Researcher: The target is the peptide methionine sulfoxide reductase MsrB from Gammaproteobacteria: MKKINENLTPEELFVLKDKGTERPFTGKFDSFFEDGIYKCKNCDAELFRSDSKYDAGCGWPSFFEAANEKAIKYKEDNSIFGRPRTEILCASCDGHLGHVFEDGPKEKTGLRYCVNSISIDFDKEKNN

The starting design is a 72-residue minibinder: DIDKHIRKAYEMYKDVIEKNGVSYEKFAKRFRKFFLKFKKKHGLDEEEVFNSIFLPGPLEDRRELKKILGLN

Predicted starting complex, target first:
């Protein structure tokens, strides 16, 4: 993980650095749907847009598309025997975000980016 | 064995389970069924099940846990 933000809490480091997972159904952004941009908690890189966020009912913030094609790095995760998964990382700082699955909305991308709330922060879209 | 894991899971989600009107007995019965199904589906031992059953994975497993917790 590159250039760790000095203001990260132990809980944030557990997820972003140590690849932990927040408990499902507990995250700040799990049931959160406001217009804006989700960015990396560590480095502020833009990761997901609110218009790709949807309620998958899985217990974590879910997106069907990354903010841009350079936002996310993908890595094979074999940490669970017999259950390979695809880890998603912030491409800028390598902070752990969660996993991506192929069970997302078929009318969109077919993908479900399953993201820990603690790995991201939110910038609200400015309204007049 | 499995009862230990059921009690641990209950303590992890006690506030949610009780807030949604789910008794320990109802939770325990449903979680046991889910745990054993998950164990068989993935070929895991009991400790491996408990270490992974709360992690990101297939939607059907996640939605089943949601129901067991009494969430909509």
């Amino acid at each position: 993980m590159k250039k760790i933000n000095e203001n990260l809490t132990p809980e944030e480091l557990f997820v972003l650095k140590d690849k932990g997972t927040e408990r499902p159904f507990t995250g700040k952004f799990d049931s959160f749907f406001e217009d804006g941009i989700y960015k990396c908690k560590n480095c502020d890189a833009e990761l997901f847009r609110s218009d790709s966020k949807y309620d998958a009912g899985c217990g974590w913030p879910s997106f069907f598309e990354a903010a841009n094609e350079k936002a996310i790095k993908y890595k094979e995760d074999n940490s669970i025997f017999g259950r390979p998964r695809t880890e998603i990382l912030c491409a800028s700082c390598d902070g752990h975000l969660g996993h991506v699955f192929e069970d997302g909305p078929k009318e969109k991308t077919g993908l479900r980016y399953c993201v820990n709330s603690i790995s991201i922060d939110f910038d609200k879209e400015k309204n007049n | 064995d499995i009862d230990k894991h059921i009690r641990k899971a209950y303590e992890m989600y006690k506030d949610v389970i009780e807030k949604n009107g789910v008794s320990y007995e109802k939770f325990a019965k449903r979680f046991r069924k889910f745990f054993l199904k998950f164990k068989k589906k993935h070929g895991l031992d009991e400790e491996e099940v408990f270490n992974s059953i709360f992690l990101p994975g297939p939607l059907e497993d996640r939605r089943e846990l949601k129901k067991i917790l009494g969430l909509n």

Where do they meet?

Modeller: Mostly on the target's loops. Binder helix 1 lies against target R23 and P24, and helix 4 against target F25 and C58. The binder loop before helix 4 reaches target T21, W60, I80, R85 and R112. All structures and binding outcomes here are computed predictions, not measurements.

Researcher: Can you tell me whether F35Y improves or worsens binding?

Modeller: Neither; it is predicted to be neutral. This helix 2 position makes no lasting target contact with either ring, so the design stays as it is.

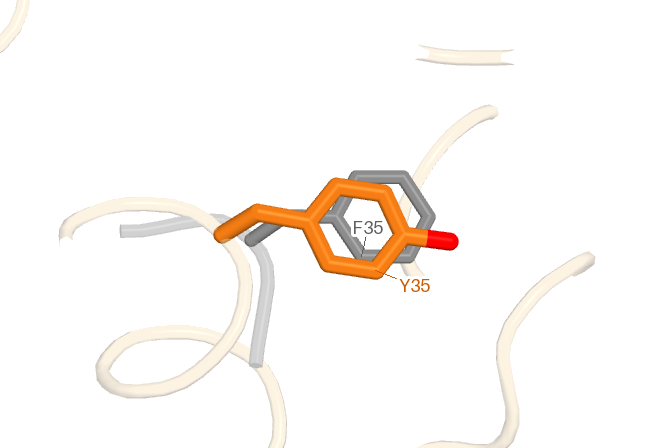
F35Y, with no target residue near enough to draw; close-ups show old side chains in gray, new ones in orange and target residues in blue. The close-ups each come from a single predicted structure, whose polar contacts are dashed; the description keeps to bonds found in a majority of the models.

Researcher: Would L55E+R62A disrupt binding?

Modeller: No, predicted binding is enhanced, making this the best design so far. In the binder's loop, E55 keeps leucine's contacts with target T21 and I80, adding a hydrogen bond to T21 and a salt bridge to target R85. In helix 4, A62 still meets target C58 but gives up arginine's contact with W60. The charge pairing is a plausible cause, though neither mutation is tested alone.

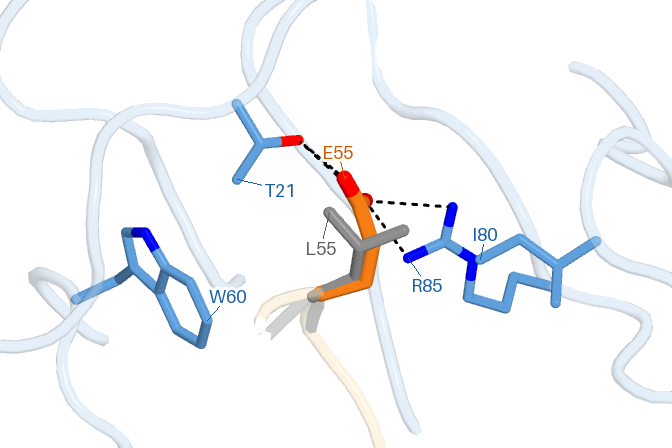
L55E with target T21, W60, I80 and R85.

Researcher: Is V16H expected to increase affinity?

Modeller: No; a decrease is expected. V16, in helix 1, grazes target T26, while histidine finds no stable partner. The binder shifts, and its M12 and Y13 lose their hydrogen bonds to target R23 and P24. The larger ring may unseat this helix.

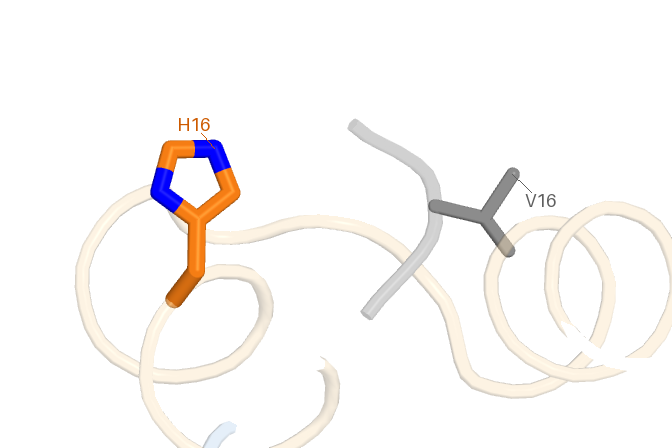
V16H, with the old binder laid onto the new pose and no target residue near enough to draw.

Researcher: Does F54Y+E55D improve or worsen binding?

Modeller: It worsens predicted binding. Position 54, in helix 3, rests against target P24 with either ring. D55 keeps target I80 but loses T21 and the R85 salt bridge. Aspartate is probably too short, although the tyrosine could also be responsible.

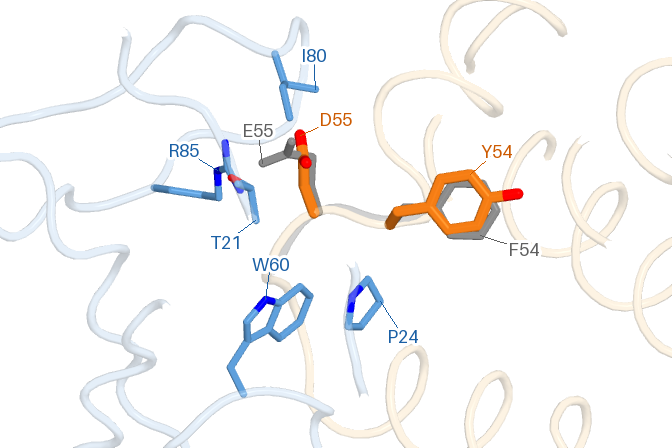
F54Y+E55D with target T21, P24, W60, I80 and R85.

Researcher: Would H42Y+D61E disrupt the interaction?

Modeller: No, modelled binding strengthens, and both mutations are kept. In the best design so far, neither H42 in helix 2 nor D61 in helix 4 holds a target contact. Now Y42 lies against target R83 and E61 forms a salt bridge with it. Arginine suits both aromatic and acidic partners, so either could help.

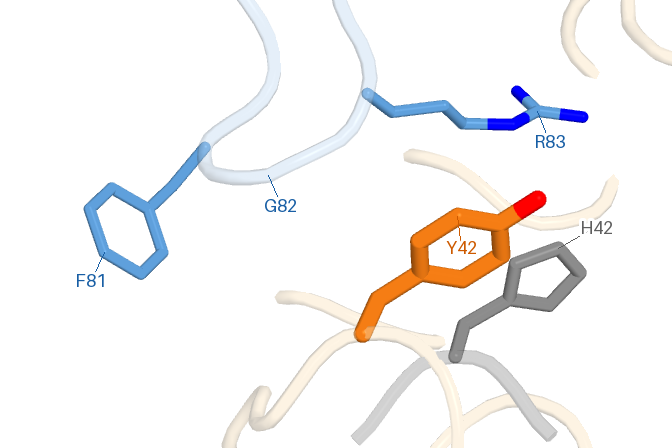
H42Y with target F81, G82 and R83.

Researcher: Is G57R expected to raise affinity?

Modeller: No; a large decrease is expected. The binder's loop keeps its backbone hydrogen bond from position 57 to target R112, but the new arginine brings positive charge near target R83, which loses its salt bridge with binder E61. Repulsion may contribute, as may simply putting a side chain where there was none.

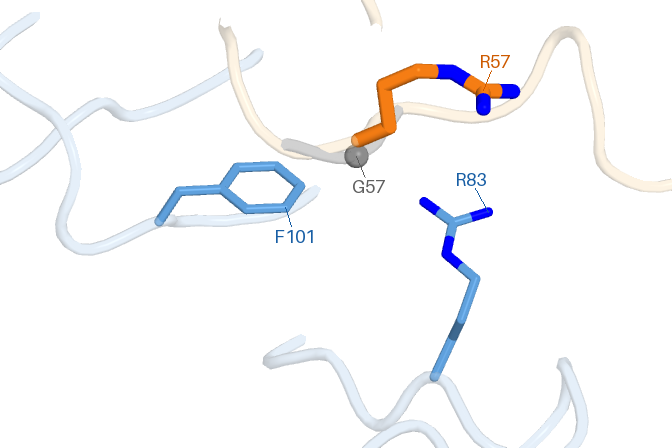
Binder G57R with target R83 and F101.

Researcher: Does F38V help or hurt binding?

Modeller: It is predicted to help, and this becomes the best design so far. F38, in helix 2, touches target R83, whereas valine has no persistent target contact. The contacts don't explain the gain.

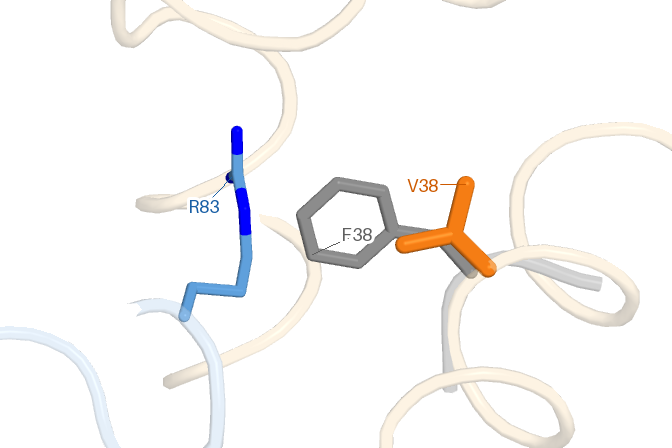
F38V with target R83.

Researcher: Would M12E+L65N disrupt binding?

Modeller: Yes, predicted binding suffers. In helix 1, E12 keeps the backbone hydrogen bond to target R23 but loses methionine's packing against it. In helix 4, N65 only brushes target F25, which leucine covers. Both mutations replace a nonpolar contact with a polar group, and either could be costly.

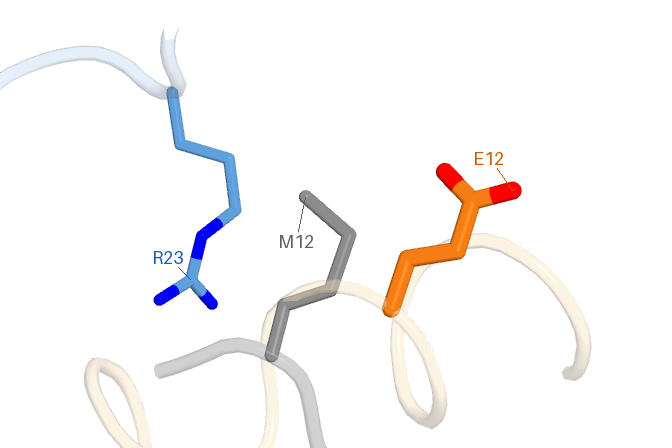
M12E with target R23.

Researcher: Is A62I expected to increase affinity?

Modeller: No; a decrease is expected. Isoleucine reaches target W60 as well as C58, but binder L65 comes off target F25. Branching close to the backbone may sit awkwardly at this point in helix 4.

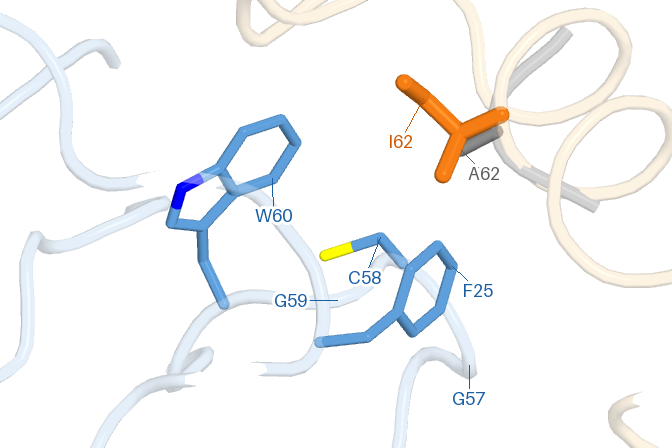
A62I with target F25, G57, C58, G59 and W60.

Researcher: Can you tell me whether F54V+L69K improves or worsens binding?

Modeller: It worsens it greatly in the prediction. V54 only skims target P24 and W60, where phenylalanine sits firmly against P24. K69, in helix 4, still touches target F25, but binder L65 no longer does. This variant cannot separate the two mutations.

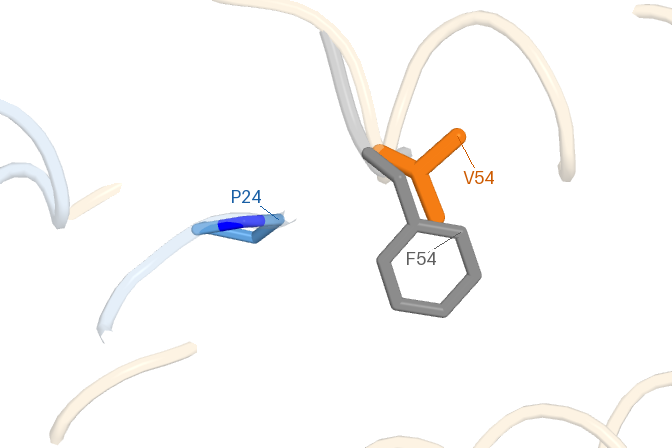
F54V with target P24.

Researcher: Would L69K alone disrupt binding?

Modeller: Yes, severely, according to the model. Lysine stays against target F25, but binder M12 and Y13 lose their hydrogen bonds to the target, and binder L44 leaves target F81. A charged tip probably suits this aromatic surface poorly. Since L69K is so costly alone, the previous variant says little about F54V.

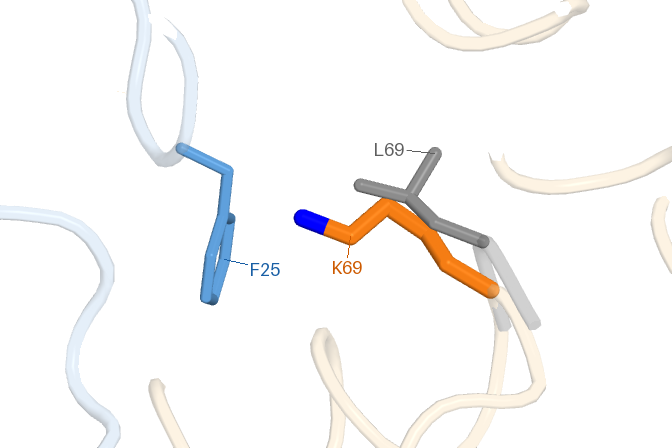
L69K with target F25.

Researcher: Is R63Q expected to increase affinity?

Modeller: No; little change is expected, so arginine stays. R63, in helix 4, lightly contacts target A56 and G57. Glutamine hydrogen-bonds to the backbone of that A56, with no evident benefit.

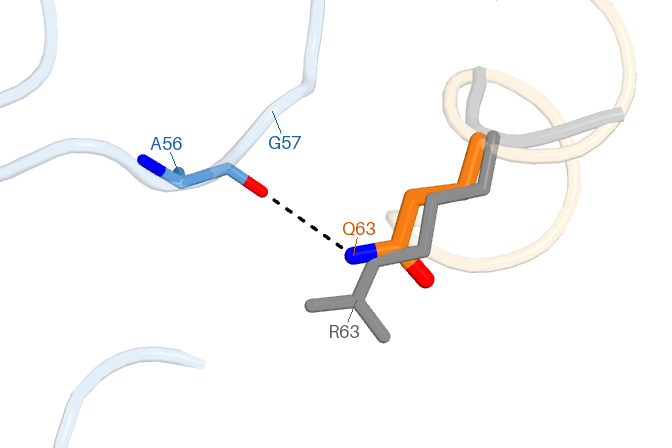
R63Q with target A56 and G57.

Researcher: Does L69F improve or worsen binding?

Modeller: It worsens predicted binding. Phenylalanine still meets target F25, but binder L65 loses its contact with that ring. Taken with the lysine result, this suggests that position 69 needs leucine's shape as well as its nonpolar character.

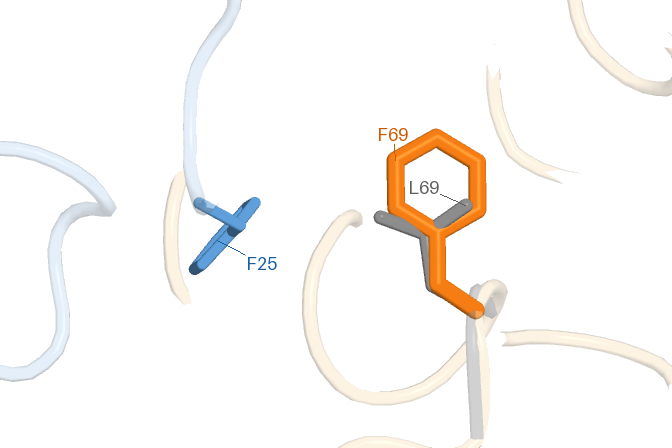
L69F with target F25.

Researcher: Would F54Y alone disrupt binding?

Modeller: Yes, the predicted loss is large. Both rings lie against target P24, so the contacts don't account for it; perhaps the hydroxyl is buried without a partner. It also means the earlier F54Y+E55D loss cannot be pinned on aspartate.

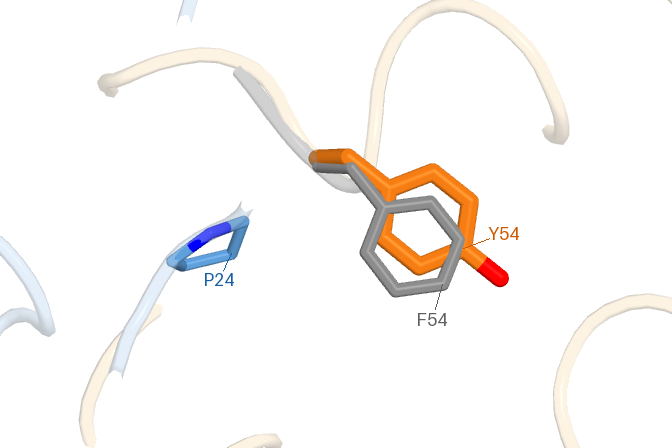
F54Y with target P24.

Researcher: Is G57F expected to increase affinity?

Modeller: No; a steep drop is expected. The backbone bond to target R112 survives and the ring meets target R83, but binder M12 and L65 lose their packing against target R23 and F25. An uncharged residue fares badly too, so the binder's loop probably needs glycine's small size or backbone freedom.

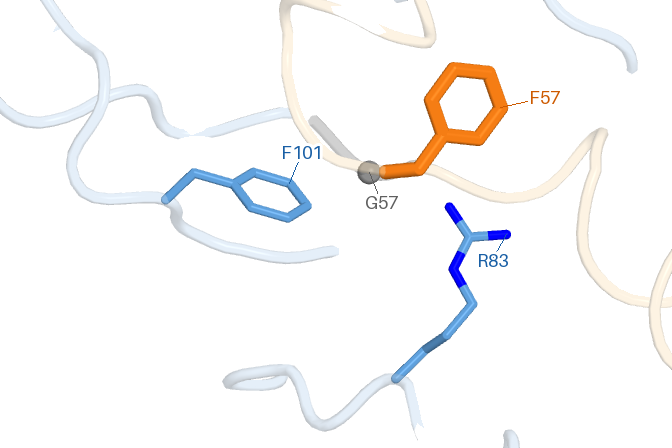
Binder G57F with target R83 and F101.

Researcher: Does A62L help or hurt?

Modeller: Neither; predicted binding is about the same, and alanine stays. Like isoleucine, leucine adds target W60 to the C58 contact, but here binder L65 remains on target F25. That fits shape mattering more than size between these two isomers.

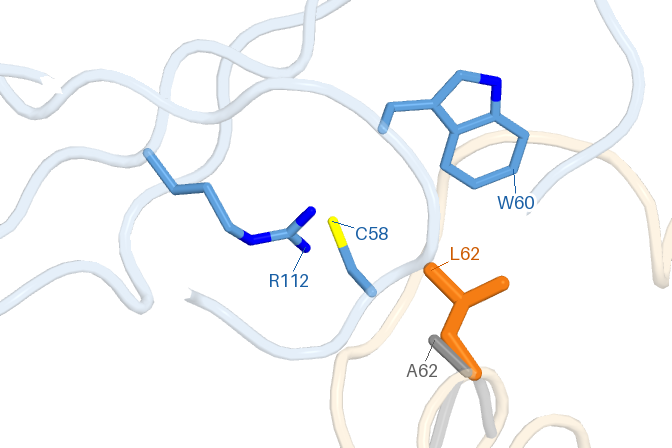
A62L with target C58, W60 and R112.

Researcher: Would L44M disrupt binding?

Modeller: No, it enhances predicted binding and is carried forward. Both residues touch target F81 from the loop after binder helix 2, and binder P58 now also meets target R83. Flexible methionine may settle better against the aromatic ring.

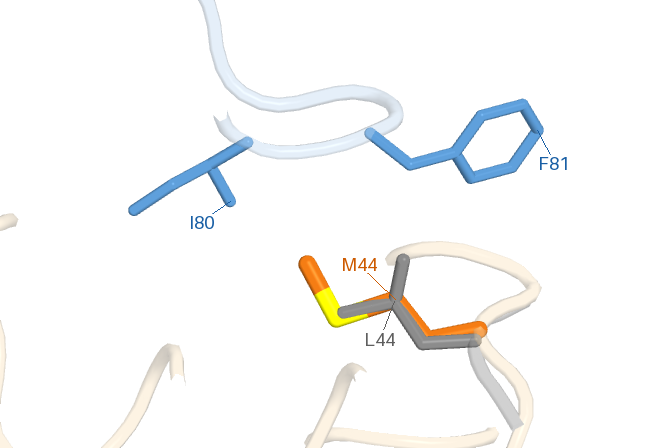
L44M with target I80 and F81.

Researcher: Is A62F+L71Y expected to increase affinity?

Modeller: No; a large decrease is expected. F62 extends from target C58 to P24 and W60, while binder R63 loses a hydrogen bond to the target A56 backbone. Near the binder's end, Y71 gives up leucine's contact with target F25. Crowding at 62, the lost contact at 71, or both could be to blame.

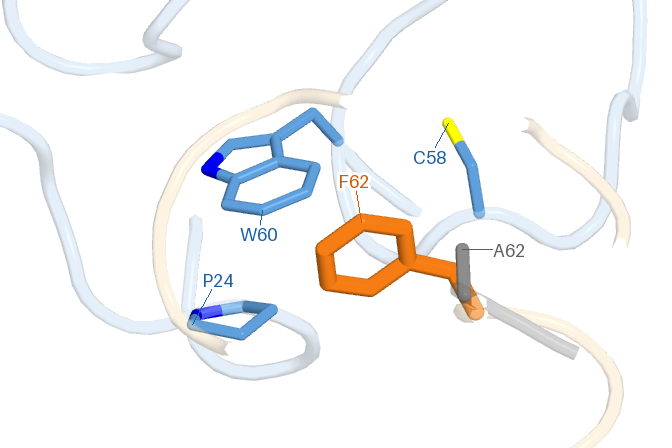
A62F with target P24, C58 and W60.

Researcher: Does G57M+A62Y improve or worsen binding?

Modeller: Predicted binding is far worse. The model cannot place the binder reliably, so nothing can be said about what replaces binder G57's bond to target R112 or A62's contact with target C58. The result matches the other replacements of this glycine, though tyrosine may contribute.

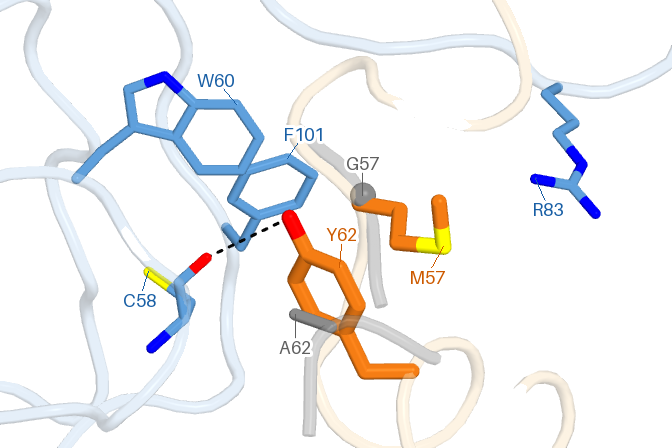
Binder G57M+A62Y with target C58, W60, R83 and F101.

Researcher: Which design is best overall?

Modeller: The one carrying F38V+H42Y+L44M+L55E+D61E+R62A. It is predicted to bind far better than the start, with a confidently modelled interface: DIDKHIRKAYEMYKDVIEKNGVSYEKFAKRFRKFFLKVKKKYGMDEEEVFNSIFEPGPLEEARELKKILGLN

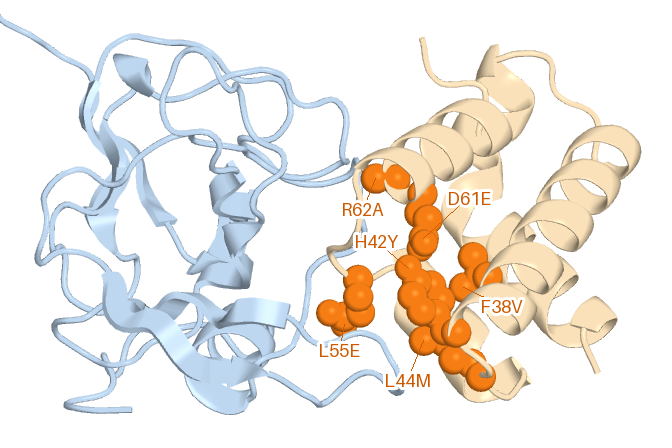
The final complex, with the target pale blue, the binder pale orange and side chains that differ from the start as orange spheres.

Researcher: What does this target want from a binder?

Modeller: The predictions favor acidic and aromatic partners for its arginines: binder E55 for target R85, and binder E61 and Y42 for target R83, though each arrives in a paired mutation. In the binder's loop, P56 nestles against target T21, W60, F101 and C114, and glycine is favored at 57, whose backbone bonds to target R112.

They also favor well-fitted nonpolar side chains: binder F54 against target P24, M44 against target F81, and leucines at 65, 69 and 71 around target F25, with the clearest evidence at 69. Binder M12 and Y13 hold target R23 and P24. Valine is preferred to phenylalanine at binder position 38, and alanine or leucine suits 62.

On the binder, the predictions argue against large side chains at 57, tyrosine at 54, lysine or phenylalanine at 69, histidine at 16 and isoleucine at 62. Aromatic residues at 62 are suspect, but are never tested alone.